# Design review: a nanobody against a bacterial response regulator

Target, a bacterial response regulator: MIKRILVIDDDEAIRKVFLLALEGTSFQVDTVSSGEKGIEMVQEQSYDLIYIDLKMPGMNGVDTLKKIRKINPDIPVYIITAYYGEFADQLTKAQADGLNFELMMKPLTMDQIVCLTRGILEGSTLY

Starting nanobody, numbered sequentially along the chain: QVQLQESGGGLVQAGGSLRLSCAASGGTDRILVMAWFRQAPGKAREFAAGIQLLDGATDYEDSVKGRFTISRDNAKNTMYLQMNSLKPEDTAVYYCAARNMWSMKFVTNPSAYDYWGKGTQVTVSS

Structure prediction before any mutation:
């Protein structure tokens, strides 16, 4: 069964880095430029892993996560960001409300993307 | 690059106290979790205490609960480990560690931590 990944990030350079990093893997990678488009993709297709940028024009990453969780409560979600300060209260509230996610700081190297993605999809994210 | 420097180790009598400090520098805005690990002679490095920087949540290894307290001063980028009621079994090199990823469950595997200090020796005499 082919594992499917969705990357939601308004920065084209970031979307390209994910595509290049995972090019040599057996994973199918879809990228979209907004939270709204990401939600549409999740409604139309099953994903095994979702990466979401936190700061995006319009719908931010926390709002995107909330809507995705109404569609599918179990898909692993990693929120990625260069800075979380202005979103700290929203992230803490999402955690307290029981929304499941991981948070990861940019920048990400191609090796980090591959290692993280394989660890999540092919093995334990822990030990 | 993040750099971590421990201080406050030393020799102490059983029942005594020590306070360890870990000063963080160099890109500290990327740190989301800090932790203390310890390595006793001839043993594997093991998790002792951790603190998540998003919400201040803490966790402790069972053998140190109630005796050790982890805390952090965000303004100084410094983490502390207050160690009370020390036992000879607490003798170890204590390492400060940090990671740039936050997880709902505390991660205790050393391989999950991105940055490490050089360690500070704590010796508890009987």
């Amino acid at each position: 069964m082919i594992k499917r990944i969705l990357v939601i990030d308004d920065d084209e350079a970031i979307r390209k880095v994910f595509l290049l990093a995972l090019e040599g893997t057996s994973f199918q990678v879809d990228t979209v430029s907004s939270g709204e488009k990401g939600i549409e993709m999740v409604q139309e297709q099953s994903y095994d892993l979702i990466y979401i940028d936190l700061k995006m024009p319009g719908m931010n990453g926390v709002d995107t996560l909330k809507k995705i969780r109404k569609i599918n409560p179990d898909i692993p979600v990693y929120i990625i960001t260069a800075y979380y300060g202005e979103f700290a209260d929203q992230l803490t509230k999402a955690q307290a409300d029981g929304l499941n996610f991981e948070l990861m700081m940019k920048p990400l190297t191609m090796d980090q993307i591959v290692c993280l993605t394989r660890g999540i999809l092919e093995g334990s994210t822990l030990y | 690059q993040v750099q971590l420097q421990e201080s406050g180790g030393g020799l102490v009598q059983a029942g005594g106290s020590l306070r360890l400090s870990c000063a963080a520098s160099g890109g500290t805005d990327r740190i989301l979790v800090m932790a203390w690990f310890r390595q006793a002679p001839g043993k594997a490095r093991e998790f002792a205490a951790g603190i998540q920087l998003l919400d201040g949540a803490t966790d402790y290894e069972d053998s140190v609960k109630g005796r050790f307290t982890i805390s952090r001063d965000n303004a100084k980028n410094t983490m502390y480990l207050q160690m009370n009621s020390l036992k000879p079994e607490d003798t170890a090199v204590y390492y400060c560690a940090a990671r740039n990823m936050w997880s709902m469950k505390f991660v205790t595997n050393p391989s999950a931590y991105d940055y490490w200090g050089k360690g500070t020796q704590v010796t508890v005499s009987s």

All structures here were computed rather than measured, so every effect on binding is a prediction.

## Candidate 1

The binder received isoleucine in place of Leu32 in CDR1, with methionine in place of Leu53 and lysine in place of Leu54 in CDR2. The starting design could not be placed reliably on the target, so its contacts were unknown. The candidate scored below it. No clear pose emerged to explain why.

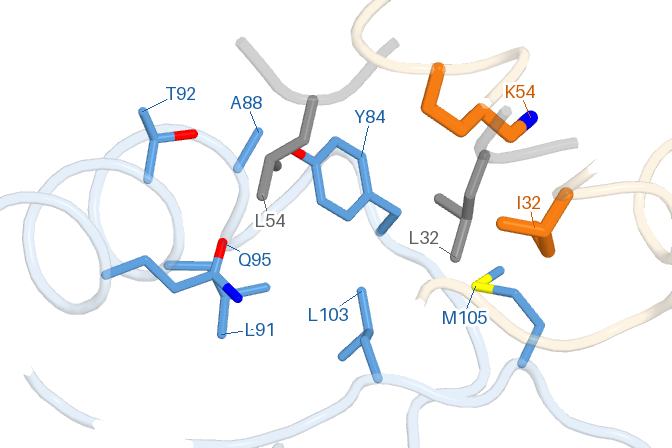
Binder Leu32 to isoleucine and Leu54 to lysine near target Tyr84, Leu91 and Leu103, with old side chains gray, new ones orange and target residues blue. These views use one predicted model apiece and draw its polar contacts as dashes; the discussion ignores those that don't recur across predictions.

## Candidate 2

The starting binder took glutamine in place of Arg30 in CDR1 and, in CDR3, leucine in place of Met101, arginine in place of Asn109 and glycine in place of Ser111. These edits were expected to hurt. With placement still uncertain, no contact could account for the result.

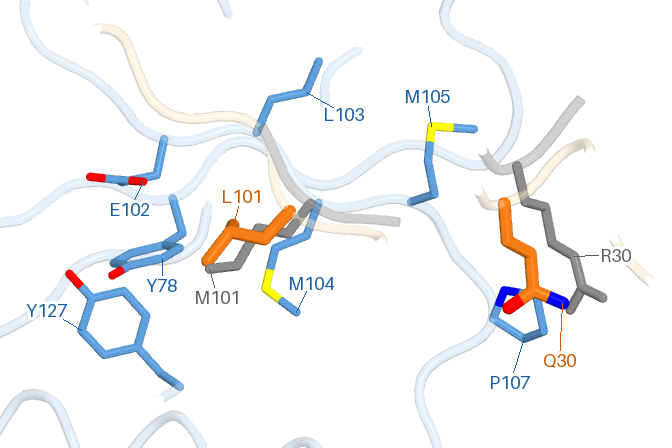
Binder Met101 to leucine and Arg30 to glutamine, with target Tyr78, Met104 and Met105.

## Candidate 3

All edits fell in the binder's CDR3: valine in place of Met101, methionine in place of Trp102 and phenylalanine in place of Lys105. The set was predicted to diminish binding relative to the start. This mix of hydrophobic side chains did not settle the pose.

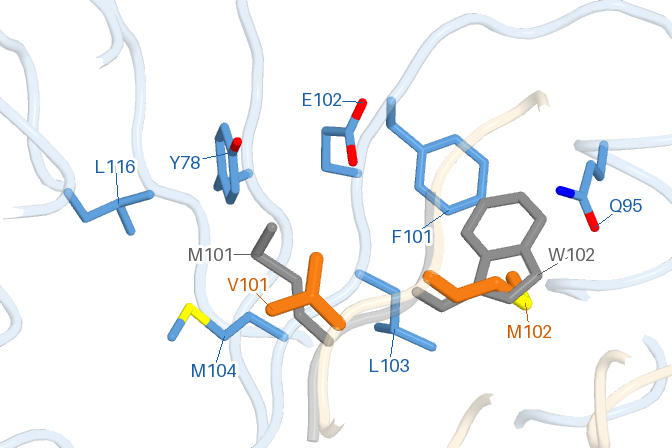
Binder Trp102 to methionine and Met101 to valine, with target Tyr78, Gln95 and Phe101.

## Candidate 4

The binder's CDR1 took histidine in place of Arg30 and valine in place of Leu32, while CDR3 took glycine in place of Ser103 and leucine in place of Asn109. The starting design scored above this candidate, which offered no dependable contacts to interpret.

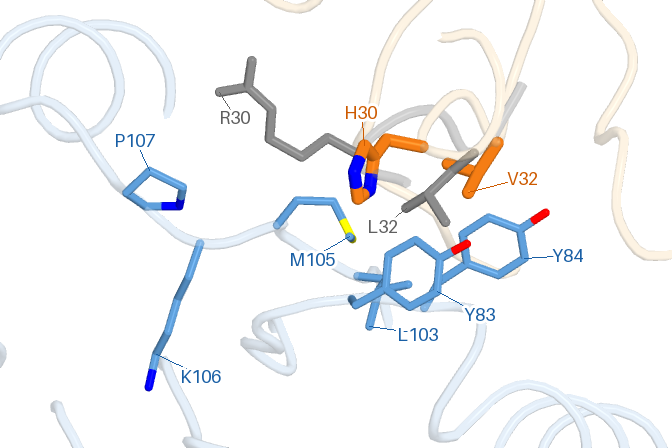
Binder Leu32 to valine and Arg30 to histidine, with target Tyr84, Leu103 and Met105.

## Candidate 5

Two CDR3 asparagines of the binder changed, with aspartate in place of Asn100 and valine in place of Asn109. Compared with the start, the pair was predicted to be damaging. The pose remained unresolved, as did the role of the added negative charge.

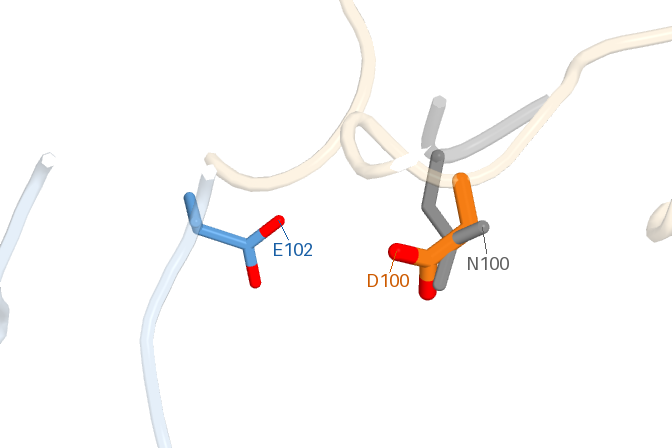
Binder Asn100 to aspartate beside target Glu102, with the old binder laid onto the new pose.

## Candidate 6

Three aromatic rings entered the binder's CDR3: histidine in place of Ser103, tyrosine in place of Val107 and tryptophan in place of Thr108. This bulkier design scored below the start, and its placement was too uncertain to suggest a cause.

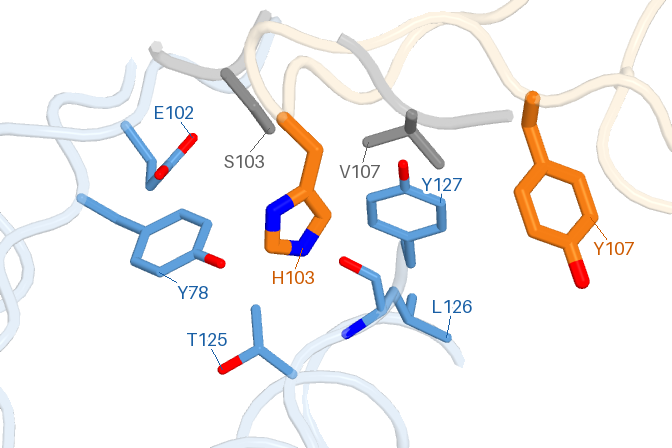
Binder Ser103 to histidine and Val107 to tyrosine, with target Tyr78, Glu102 and Tyr127.

## Candidate 7

The binder carried proline in place of Asp29 in CDR1 and glycine in place of Ser103 in CDR3. Together they were expected to hurt, leaving the start as the best design so far. Proline restricts a backbone and glycine loosens it, but no credible pose linked either effect to the result.

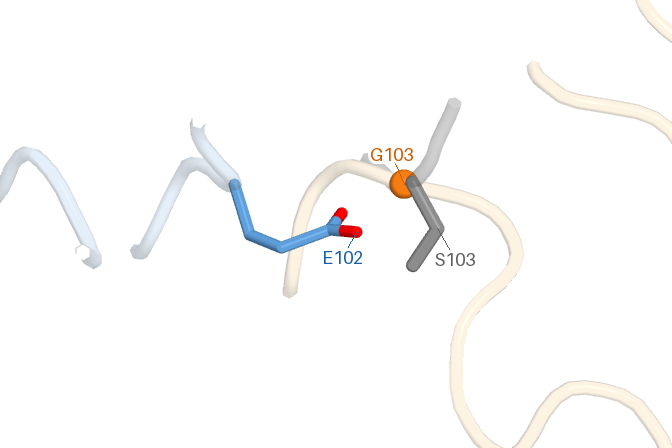
Binder Ser103 to glycine, with target Glu102.

## Candidate 8

The binder took phenylalanine in place of Leu53 in CDR2 and, in CDR3, valine in place of Asn100, isoleucine in place of Met101 and asparagine in place of Met104. The combination was predicted to boost binding and became the best design so far.

A credible pose now appeared. Binder Ile101 rested against the target's strand residues Tyr78, Glu102 and Met104. Binder Asn104 lay against target Gln95, hydrogen-bonded to it through its own backbone, and also bonded to the backbone of target Leu99. Binder Phe53 only grazed target Tyr84, and binder Val100 brushed target Leu103, Met104 and Met105. A hydrophobic anchor near a hydrogen-bonding amide may have fixed CDR3 in place, although no edit was tested alone.

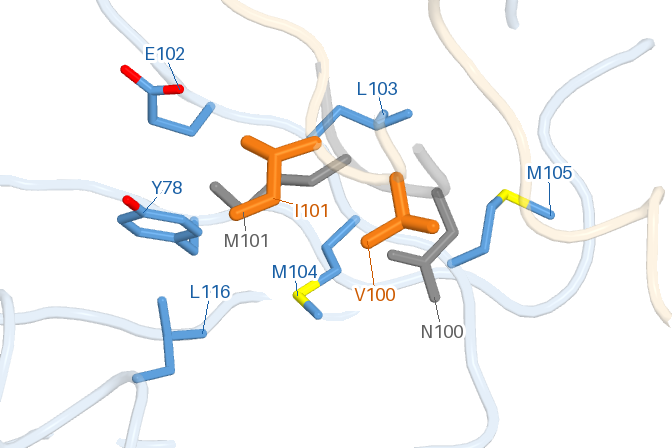
Binder Met101 to isoleucine and Asn100 to valine, with target Tyr78, Glu102 and Met104.

## Candidate 9

The binder edits were glycine in place of Leu32, tyrosine in place of Phe53 and asparagine in place of Ile101. Leu32 had nestled against target Tyr84, Leu103 and Met105, Phe53 had grazed target Tyr84, and Ile101 had covered target Tyr78, Glu102 and Met104.

The candidate scored far below Candidate 8 and had no reliable pose. Stripping two hydrophobic side chains from a largely nonpolar surface was a likely cause, though the three edits could not be separated.

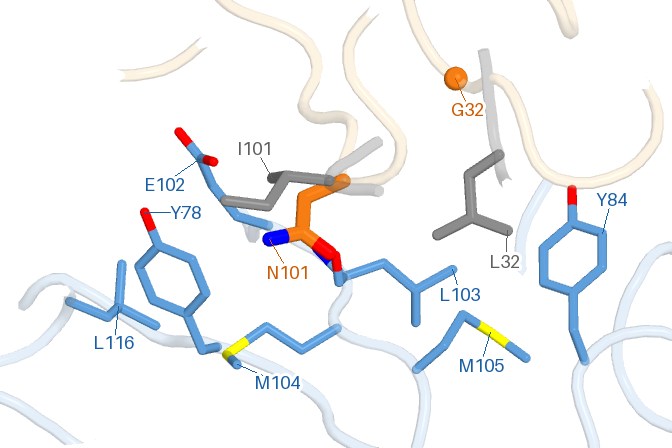
Binder Ile101 to asparagine and Leu32 to glycine, with target Tyr78, Tyr84 and Met104.

## Candidate 10

The binder received lysine in place of Gln52, a CDR2 residue with no consistent contact, and leucine in place of Trp102 in CDR3. The tryptophan had pressed against target Gln95, Phe101 and Leu103, and shared a backbone-to-backbone hydrogen bond with that leucine.

The pair was predicted to be advantageous over Candidate 8 and was carried forward. Binder Leu102 kept the backbone bond without the ring's packing, and Lys52 just reached target Gln95. Binder Asn104 lost its backbone bond to target Gln95, but now bonded to target Asn100 and the backbone of target Phe101. The smaller leucine may have let CDR3 settle differently, but the contacts did not clearly explain the gain.

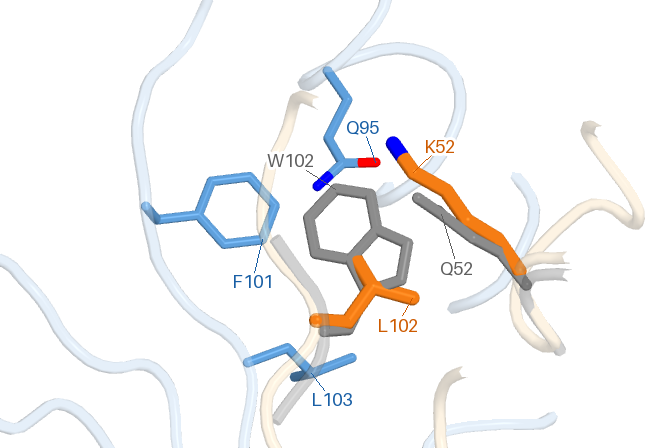
Binder Trp102 to leucine and Gln52 to lysine, with target Gln95, Phe101 and Leu103.

## Candidate 11

This binder had phenylalanine in place of Arg30, glutamate in place of Asp55 in CDR2, valine in place of Ile101 and tyrosine in place of Ser103. Arg30 had leaned on target Met105, Asp55 on target Thr92, and Ile101 on target Tyr78, Glu102 and Met104. Ser103 had hydrogen-bonded to target Glu102.

The edits were predicted to diminish binding sharply relative to Candidate 10, and placement became uncertain. Shortening the hydrophobic anchor and swapping a small hydrogen-bond donor for a large ring could both have contributed.

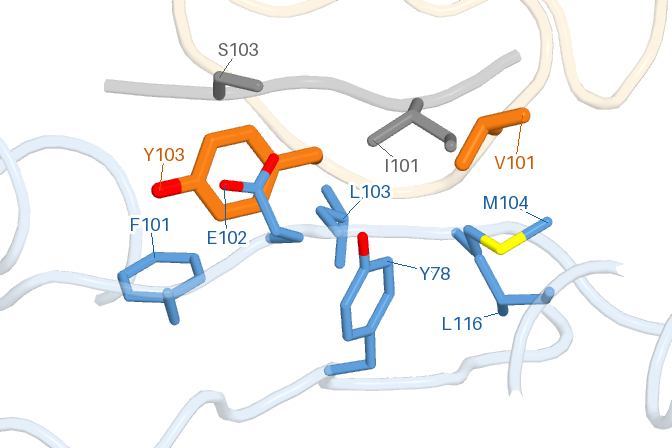
Binder Ile101 to valine and Ser103 to tyrosine, laid onto the earlier design's pose near target Tyr78, Glu102 and Met104.

## Candidate 12

The binder took threonine in place of Arg30, which had contacted target Met105, and leucine in place of Asn104. That asparagine had touched target Gln95 and hydrogen-bonded to the target's Asn100 and its backbone at Leu99 and Phe101.

The pair was expected to hurt badly compared with Candidate 10, and no dependable pose remained. Leucine resembles asparagine in size but its side chain cannot hydrogen-bond, a plausible explanation that did not rule out an effect from threonine.

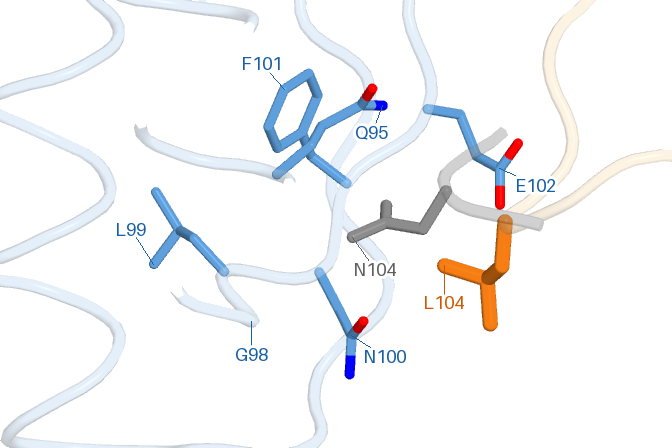
Binder Asn104 to leucine, laid onto the earlier design's pose near target Gln95, Leu99, Asn100 and Phe101.

## Candidate 13

The binder edits were methionine in place of Leu54, which had sat against target Tyr84 and the helix residues Ala88 and Leu91, and lysine in place of Ser103, the partner of target Glu102.

This design scored far below Candidate 10 and could not be placed with confidence. Although lysine might have paired with the glutamate, it may have been too long for the site, or flexible methionine may have fitted the helix less well than leucine.

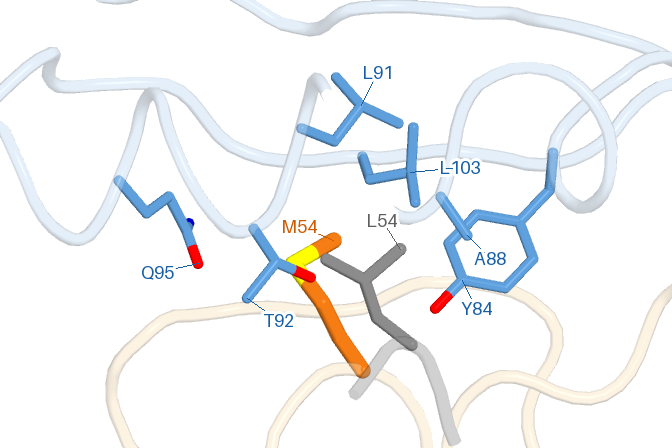
Binder Leu54 to methionine, with target Tyr84, Ala88 and Leu91.

## Candidate 14

The binder's CDR3 took methionine in place of Val100, arginine in place of Leu102 and asparagine in place of Ser103. Val100 had lightly touched target Leu103 through Met105, Leu102 had paired backbones with target Leu103, and Ser103 had bonded to target Glu102.

Against Candidate 10, the set was predicted to be severely damaging. The pose lost definition, perhaps because three larger side chains disturbed the loop's fit along the target strand.

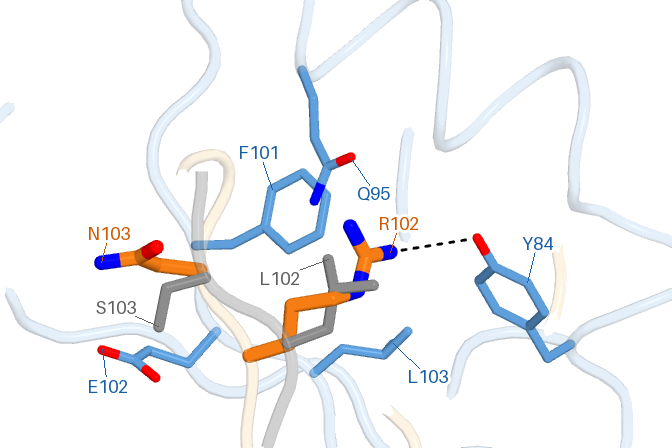
Binder Leu102 to arginine and Ser103 to asparagine, with target Gln95, Glu102 and Leu103.

## Candidate 15

The binder received glutamine in place of Asp29 and serine in place of Arg30 in CDR1, plus glutamate in place of Ala112 in CDR3. Asp29 had skimmed target Met105, Arg30 had rested on it, and Ala112 had made no lasting contact.

The edits were expected to help relative to Candidate 10 and were kept. Binder Gln29 and Ser30 only brushed target Met105, and Glu112 found no steady partner, so the contacts did not explain the improvement.

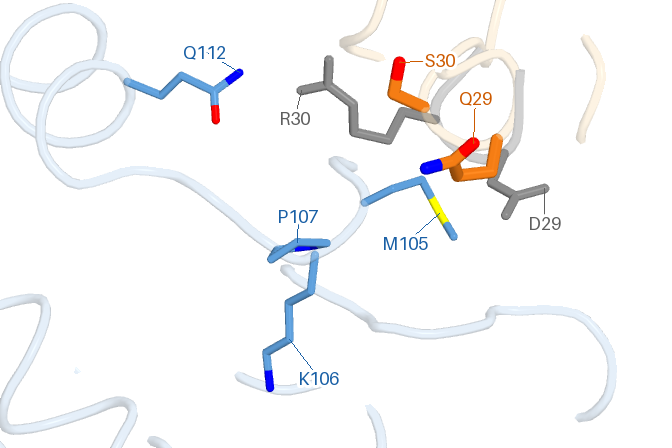
Binder Arg30 to serine and Asp29 to glutamine, with target Met105, Lys106 and Pro107.

## What the predictions favored

The best design overall was Candidate 15, which also carried the edits of Candidates 8 and 10: QVQLQESGGGLVQAGGSLRLSCAASGGTQSILVMAWFRQAPGKAREFAAGIKFLDGATDYEDSVKGRFTISRDNAKNTMYLQMNSLKPEDTAVYYCAARVILSNKFVTNPSEYDYWGKGTQVTVSS

It scored far above the start, with moderate confidence in its predicted interface.

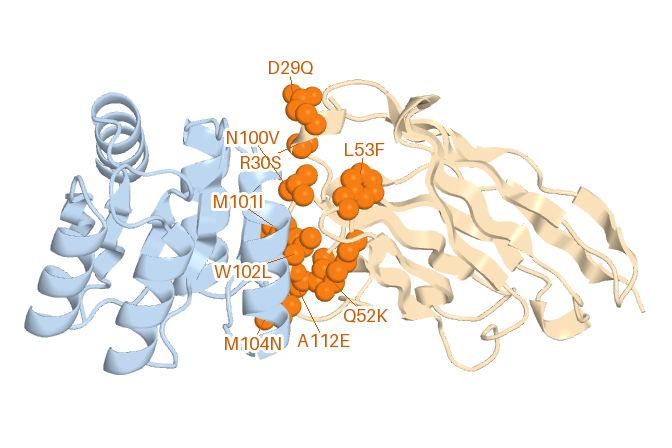
The final complex, with the target pale blue, the binder pale orange and side chains that differ from the start as orange spheres.

The predictions favored branched hydrophobic side chains at three binder positions: Leu32 against target Tyr84 and Leu103 through Met105, Leu54 against target Tyr84, Ala88 and Leu91, and Ile101 against target Tyr78, Glu102 and Met104. Binder Asp55 added contact with target Thr92.

They also favored a CDR3 able to hydrogen-bond along the target's strand and adjoining loop. Binder Leu102 paired backbones with target Leu103, the small Ser103 met target Glu102, and the amide of Asn104 engaged target Leu99 through Phe101. Neither the binder's original Trp102 nor its Arg30 was required.

The predictions disfavored designs that removed the side chain at binder position 32, put methionine at 54, made 101 smaller or polar, placed arginine at 102, enlarged 103 or made 104 hydrophobic. Each of these edits came with others, so the individual preferences remained inferences.